# Editing a nanobody against an archaeal Pcc1-like subunit

The target is an archaeal Pcc1-like subunit of KEOPS, a complex involved in tRNA modification. The site is a mostly helical face, bordered by loops and a strand.

Target sequence: MAGALEANSTIELTFRNFETARIVHDSLKPEELLPKGTRVEVKINLRKNNLSLDINAKDTAALRATINSFLRWVAVARDMTKV

Starting nanobody: QVQLVESGGGLVQAGDSLRLSCAASGRTFSNYLMGWFRQALGKEREFVAVIIWSTGSTYYTDSVKGRFTISRDNAKNTVYLQMNSLKPEDTAVYYCARLDLGGPLSAPGAGAAIYWGQGTQVTVSS

Here is the predicted structure of the unmutated complex.
Amino acid sequence: MAGALEANSTIELTFRNFETARIVHDSLKPEELLPKGTRVEVKINLRKNNLSLDINAKDTAALRATINSFLRWVAVARDMTKV
Amino acid sequence: QVQLVESGGGLVQAGDSLRLSCAASGRTFSNYLMGWFRQALGKEREFVAVIIWSTGSTYYTDSVKGRFTISRDNAKNTVYLQMNSLKPEDTAVYYCARLDLGGPLSAPGAGAAIYWGQGTQVTVSS
Repeated sequence: MAGALEANSTIELTFRNFETARIVHDSLKPEELLPKGTRVEVKINLRKNNLSLDINAKDTAALRATINSFLRWVAVARDMTKV
Repeated sequence: QVQLVESGGGLVQAGDSLRLSCAASGRTFSNYLMGWFRQALGKEREFVAVIIWSTGSTYYTDSVKGRFTISRDNAKNTVYLQMNSLKPEDTAVYYCARLDLGGPLSAPGAGAAIYWGQGTQVTVSS
């Protein structure tokens, strides 16, 4: 049952307020709709001020690269949300 | 790099309208958001209104819904904030902001960057 997606992780992000969490969610949501390759699949969910990223990747290297890319993005978004 | 130029602030009376403008210059990504944040004296900066450039979707903080409208002019790379039925509690420095979205999956090496304008004062008297 080892498929094309063999590594996974969930990232939870909490924002100070719901409005900024929703803006971040909606800005990221199109990433779910990228053509499905054999490397990475992501599900992006919002509950109140918590954003959940469920990442499934072909291997650990792809998973790590994806997590790092999202964390860089989130660092910038958190600078904005501190307002 | 991106520069943001704000205009349109001023002193008005309660019930009046104002229109803020923010023109962006420099390089352009196809996926970014622009919008307005405000900071009243002694308070934290708060989100007011934003637009996701690629889709045109708009978002507003609760206290301005129905009174403020964000819009854009794609050709001028400019965002506007139409502020109607202004109240004294709308008094603040209004900042234009732009978040360039590199897209973590769509452009994984680009990263995200945020740009801020210098701010424009809006003062609403009773």

All structures and effects on binding are model predictions, and experiments might show otherwise. Numbering is sequential along each chain, with no antibody scheme. Each design is built on and compared with the reference, the best design so far. Edits are always in the binder.

## CDR2, CDR3 and the helical face

What does S54V + L99A do? S54 in CDR2 has no steady contact, while L99 in CDR3 lies against target W73, V76 and M80.

Result: Predicted affinity increases, and this design becomes the reference. V54 grazes target P30, and A99 keeps only M80. Binder N31 gains a hydrogen bond to the backbone of target S27, and binder L33 reaches target A77. A smaller residue 99 may let neighbours settle closer, though neither edit is tested alone.

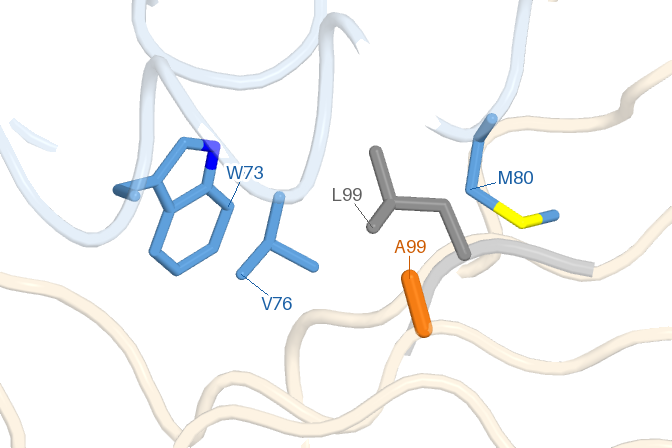
L99A beside target W73, V76 and M80, with the old side chain gray, the new one orange and target residues blue. Dashes in these pictures mark polar contacts in a single prediction; only those that persist from model to model count as bonds in the text.

How does D100G + A112P fare in CDR3? D100 has no lasting contact, and A112 rests on target R72.

Result: The design is inferior by the score. G100 brushes target W73 and P112 adds W73 and V76, but binder V50 loses target I23. Changing backbone flexibility at two points may shift the loop unfavourably.

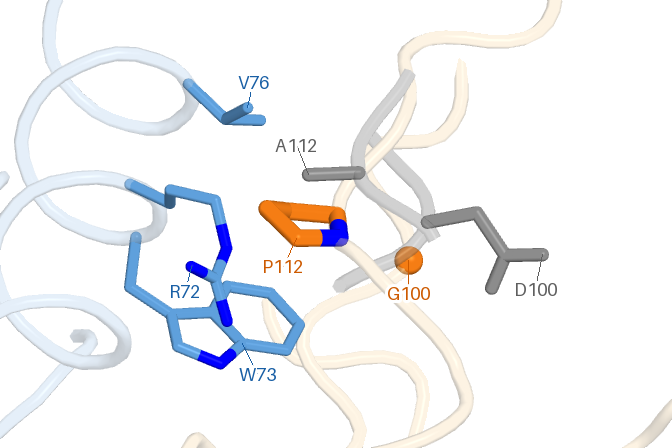
A112P and D100G with target R72, W73 and V76.

What about D100G + L101W + A113T, all in CDR3? D100 is free of steady contacts, L101 meets target W73 and V76, and A113 skims V76.

Result: This design is superior by the score, and all three edits carry forward. W101 spreads across target L28, E31, S69, F70 and W73 and hydrogen-bonds to S69, while G100 and T113 touch only lightly. Tryptophan's broad ring and NH donor plausibly suit this partly aromatic, partly polar patch, but the credit belongs to the set.

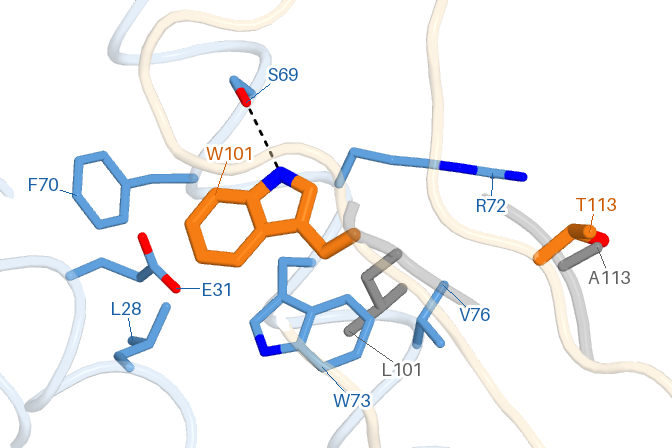
L101W and A113T with target L28, E31, S69, F70, R72, W73 and V76.

What follows from W101F + G103R? W101 covers that patch, and nearby G103 hydrogen-bonds to target S69 through its backbone.

Result: Predicted affinity decreases. F101 touches only target W73 and V76, and R103 forms a salt bridge with target E31. The new charge pair apparently cannot make up for lost packing and both bonds to S69.

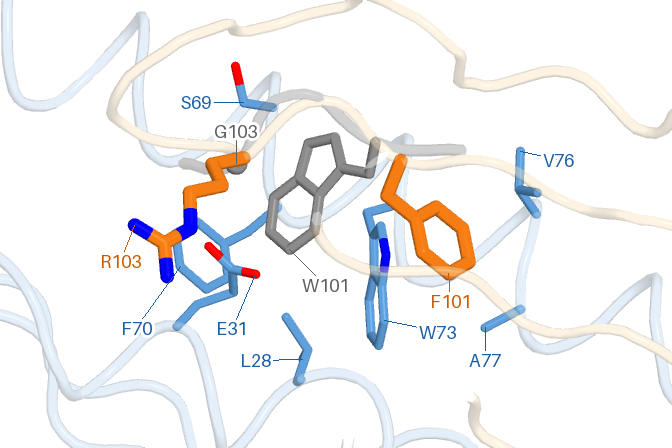
W101F and G103R with target L28, E31, S69, F70 and W73.

## Binder positions 59 and 101

What happens with Y59V alone? Y59, in CDR2, lies along target R22, I23 and D26 and hydrogen-bonds to D26.

Result: Predicted affinity decreases sharply. V59 touches target E19 and I23, with no bond to D26, and binder L33 and A99 lose target W73. Valine probably lacks both the reach and the polar tip this spot favors.

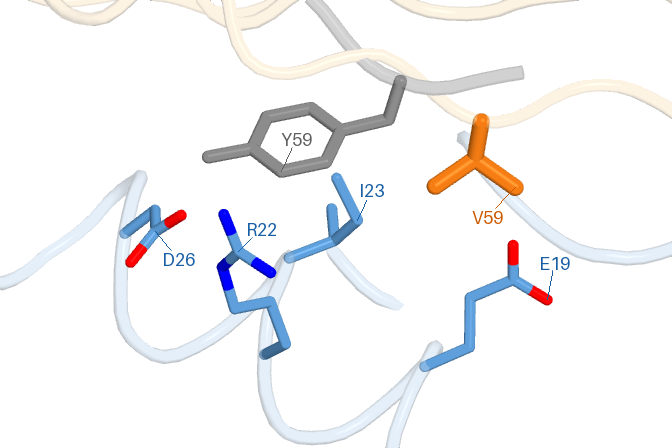
Y59V with target E19, R22, I23 and D26.

How does W101F + T113Y compare? W101 spans the patch around target S69 and F70, while T113 just reaches target R72 and V76.

Result: By the score, it is inferior to the reference. F101 holds no steady contact, and Y113 only grazes V76. The added ring at 113 seems to offer little in exchange for tryptophan's contacts.

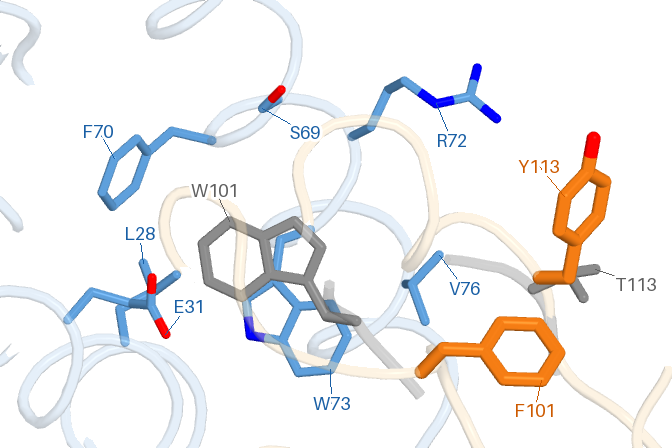
W101F and T113Y with target L28, E31, S69, F70, R72, W73 and V76.

And V54S + W101F + T113P? V54 sits on target P30, W101 on the S69 and F70 patch, and T113 lightly on R72 and V76.

Result: Predicted affinity decreases. S54 barely reaches P30, F101 brushes target W73, and P113 has no stable contact. Binder D62 also comes near the like-charged target E19. Every design containing W101F is inferior, which suggests tryptophan matters, although that edit never appears alone.

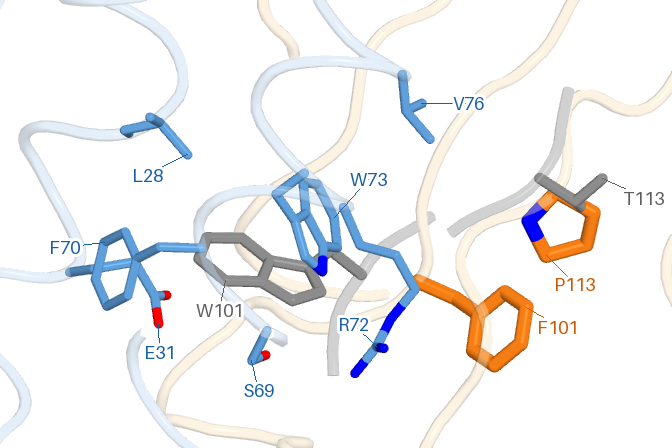
W101F and T113P with target L28, E31, S69, F70, R72, W73 and V76.

What does Y59F + G103R + I114L bring? Y59 bonds to target D26 and G103 to target S69, while I114 in CDR3 touches target V76, D79 and M80.

Result: The design is far inferior by the score. F59 keeps tyrosine's packing but lacks its hydrogen bond, R103 touches target L34 instead of S69, and L114 retains only M80. A role for the hydroxyl would fit Y59V too, but any of these edits could contribute.

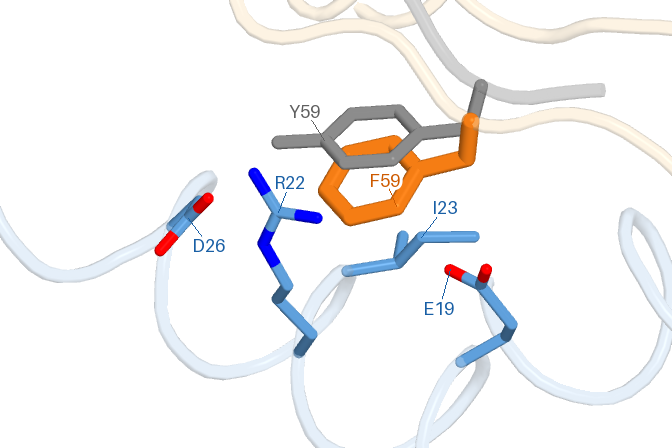
Y59F with target E19, R22, I23 and D26.

## The CDR3 tip and surrounding positions

What comes of I52W + L105M + I114V? I52 in CDR2 meets target D26 and S27, L105 at the CDR3 tip meets target T38 and V40, and I114 meets target V76, D79 and M80.

Result: Predicted affinity decreases greatly, and the binder cannot be placed reliably. Tryptophan might crowd position 52, but no contacts are available to explain the loss.

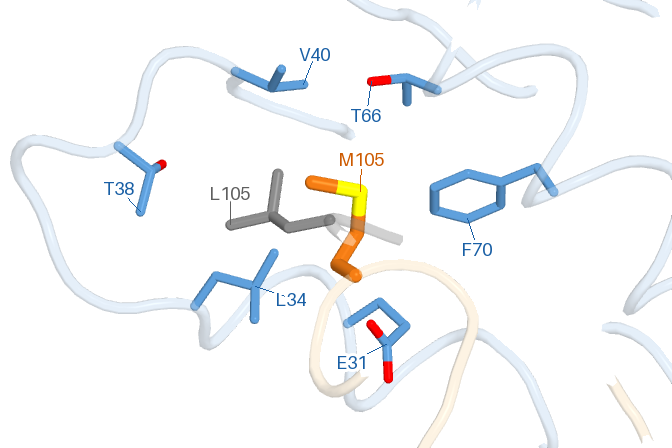
L105M with target E31, L34, T38, V40, T66 and F70.

What is the effect of P104T? This CDR3 proline nestles against target E31, L34 and F70.

Result: The score ranks this design as far inferior. T104 touches target L34 and P35, leaving E31 and F70. Proline's rigid ring probably both shapes the tip and fills this space.

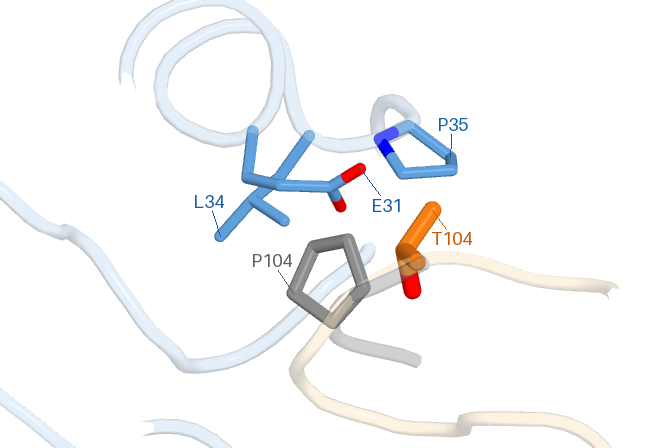
P104T with target E31, L34 and P35, the old binder overlaid on the new pose.

How about L33D + Y59N + G100D? L33 in CDR1 contacts target S27, W73, A77 and M80, Y59 bonds to target D26, and G100 skims W73.

Result: There is a large decrease in predicted affinity, with no trustworthy binding pose. Placing a charge against a largely nonpolar surface and removing the tyrosine ring are plausible causes that cannot be separated.

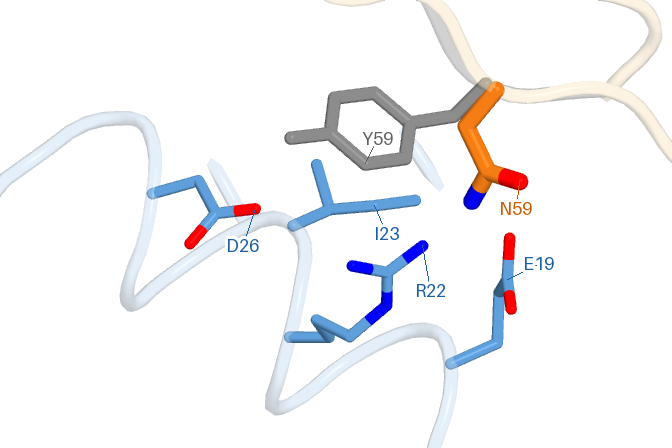
Y59N with target E19, R22, I23 and D26, the variant overlaid on the earlier design's pose.

## CDR1

What does G35P change? Binder G35 only just reaches target M80.

Result: Predicted affinity decreases. P35 presses on M80, but binder A97 loses M80 and binder I114 loses target D79. Proline may displace its neighbours or strain the backbone.

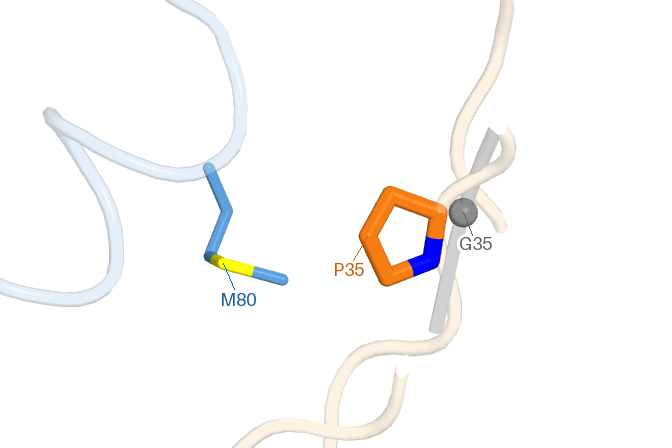
G35P beside target M80.

Where does N31R lead? Binder N31 hydrogen-bonds to target E31 and the backbone of target S27.

Result: It is inferior by the score. R31 lies on target P30 and L34 and forms a salt bridge with E31, but the S27 bond is gone. Compact asparagine may fit better than a long, flexible side chain.

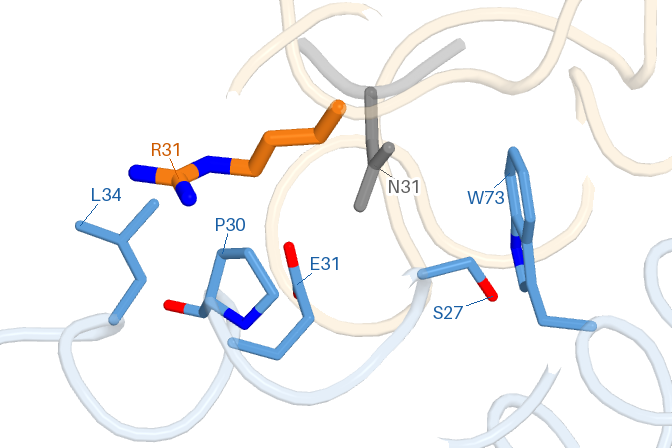
N31R with target S27, P30, E31, L34 and W73.

What about M34D? Binder M34 makes only glancing contact with target M80.

Result: Predicted affinity increases, making this the new reference. D34 touches M80 just as lightly, so contacts do not explain the gain. This position usually faces a nanobody's core, where a charge could harm folding.

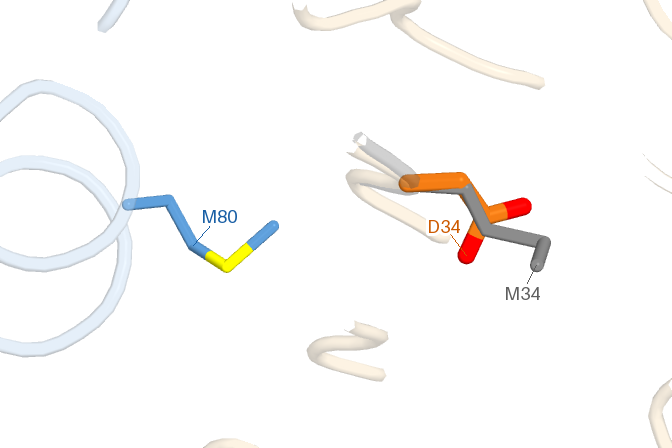
M34D beside target M80.

## The later part of CDR3

How does A112P fare by itself? A112 leans on target R72.

Result: The design is inferior by the score. P112 again adds target W73 and V76, but binder W101 loses target F70 and its bond to S69, and binder L105 loses target T38. Proline seems to disturb the rest of the loop, consistent with the earlier paired edit.

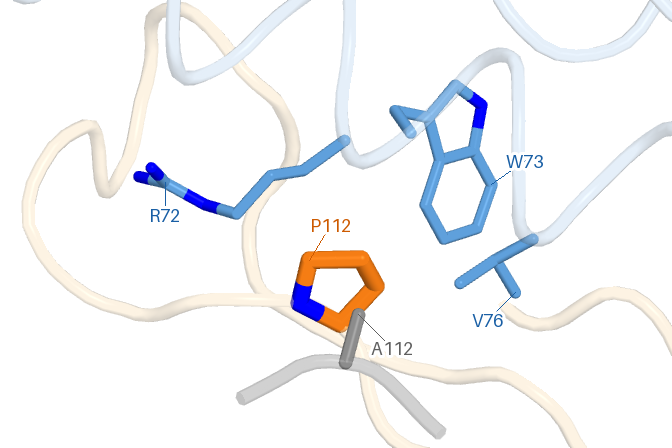
A112P with target R72, W73 and V76.

What does S57T + A107L + A110G do? S57 in CDR2 and both CDR3 alanines lack steady contacts.

Result: Predicted affinity is essentially unchanged, and the reference stays. T57 grazes target D26, L107 grazes target A65, and G110 has no regular partner. These positions seem too peripheral to matter much.

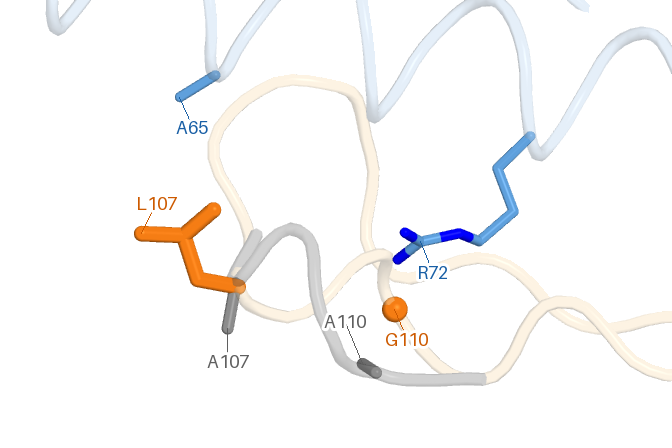
A107L and A110G with target A65 and R72.

## The whole interface

The best design carries M34D + S54V + L99A + D100G + L101W + A113T. It is far superior to the start by the score, and its predicted interface is moderately confident.

Final nanobody: QVQLVESGGGLVQAGDSLRLSCAASGRTFSNYLDGWFRQALGKEREFVAVIIWVTGSTYYTDSVKGRFTISRDNAKNTVYLQMNSLKPEDTAVYYCARAGWGGPLSAPGAGATIYWGQGTQVTVSS

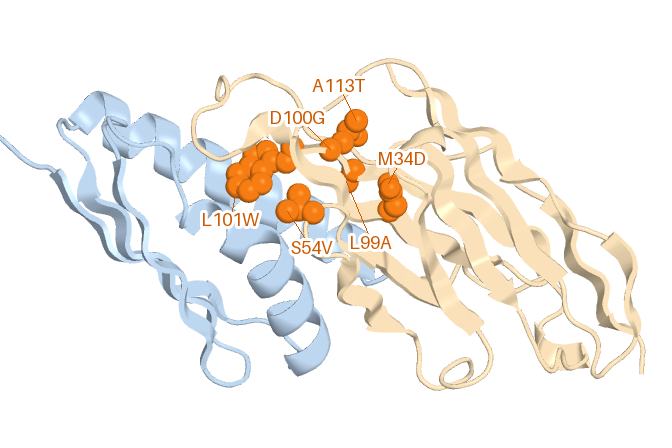
The final complex, with the target pale blue, the binder pale orange and side chains that differ from the start as orange spheres.

The predictions favor tryptophan at binder 101, covering target L28, E31, F70 and W73 and bonding to S69, alongside G103's backbone bond to S69. Single edits support tyrosine at binder 59 for target R22, I23 and D26, proline at 104 for target E31, L34 and F70, and asparagine at 31 for the S27 backbone.

Nonpolar side chains complete the modelled interface, though their individual worth is less certain. Binder L33, F37, A97, A99 and I114 surround target M80, I52 and V54 meet the stretch from target D26 to P30, and L105 reaches the target's loop and strand.

The predictions argue against proline at binder 35 or 112, shrinking 59 or 101, and trading existing hydrogen bonds for an arginine salt bridge to target E31. Added local contacts tend not to pay when established ones are lost.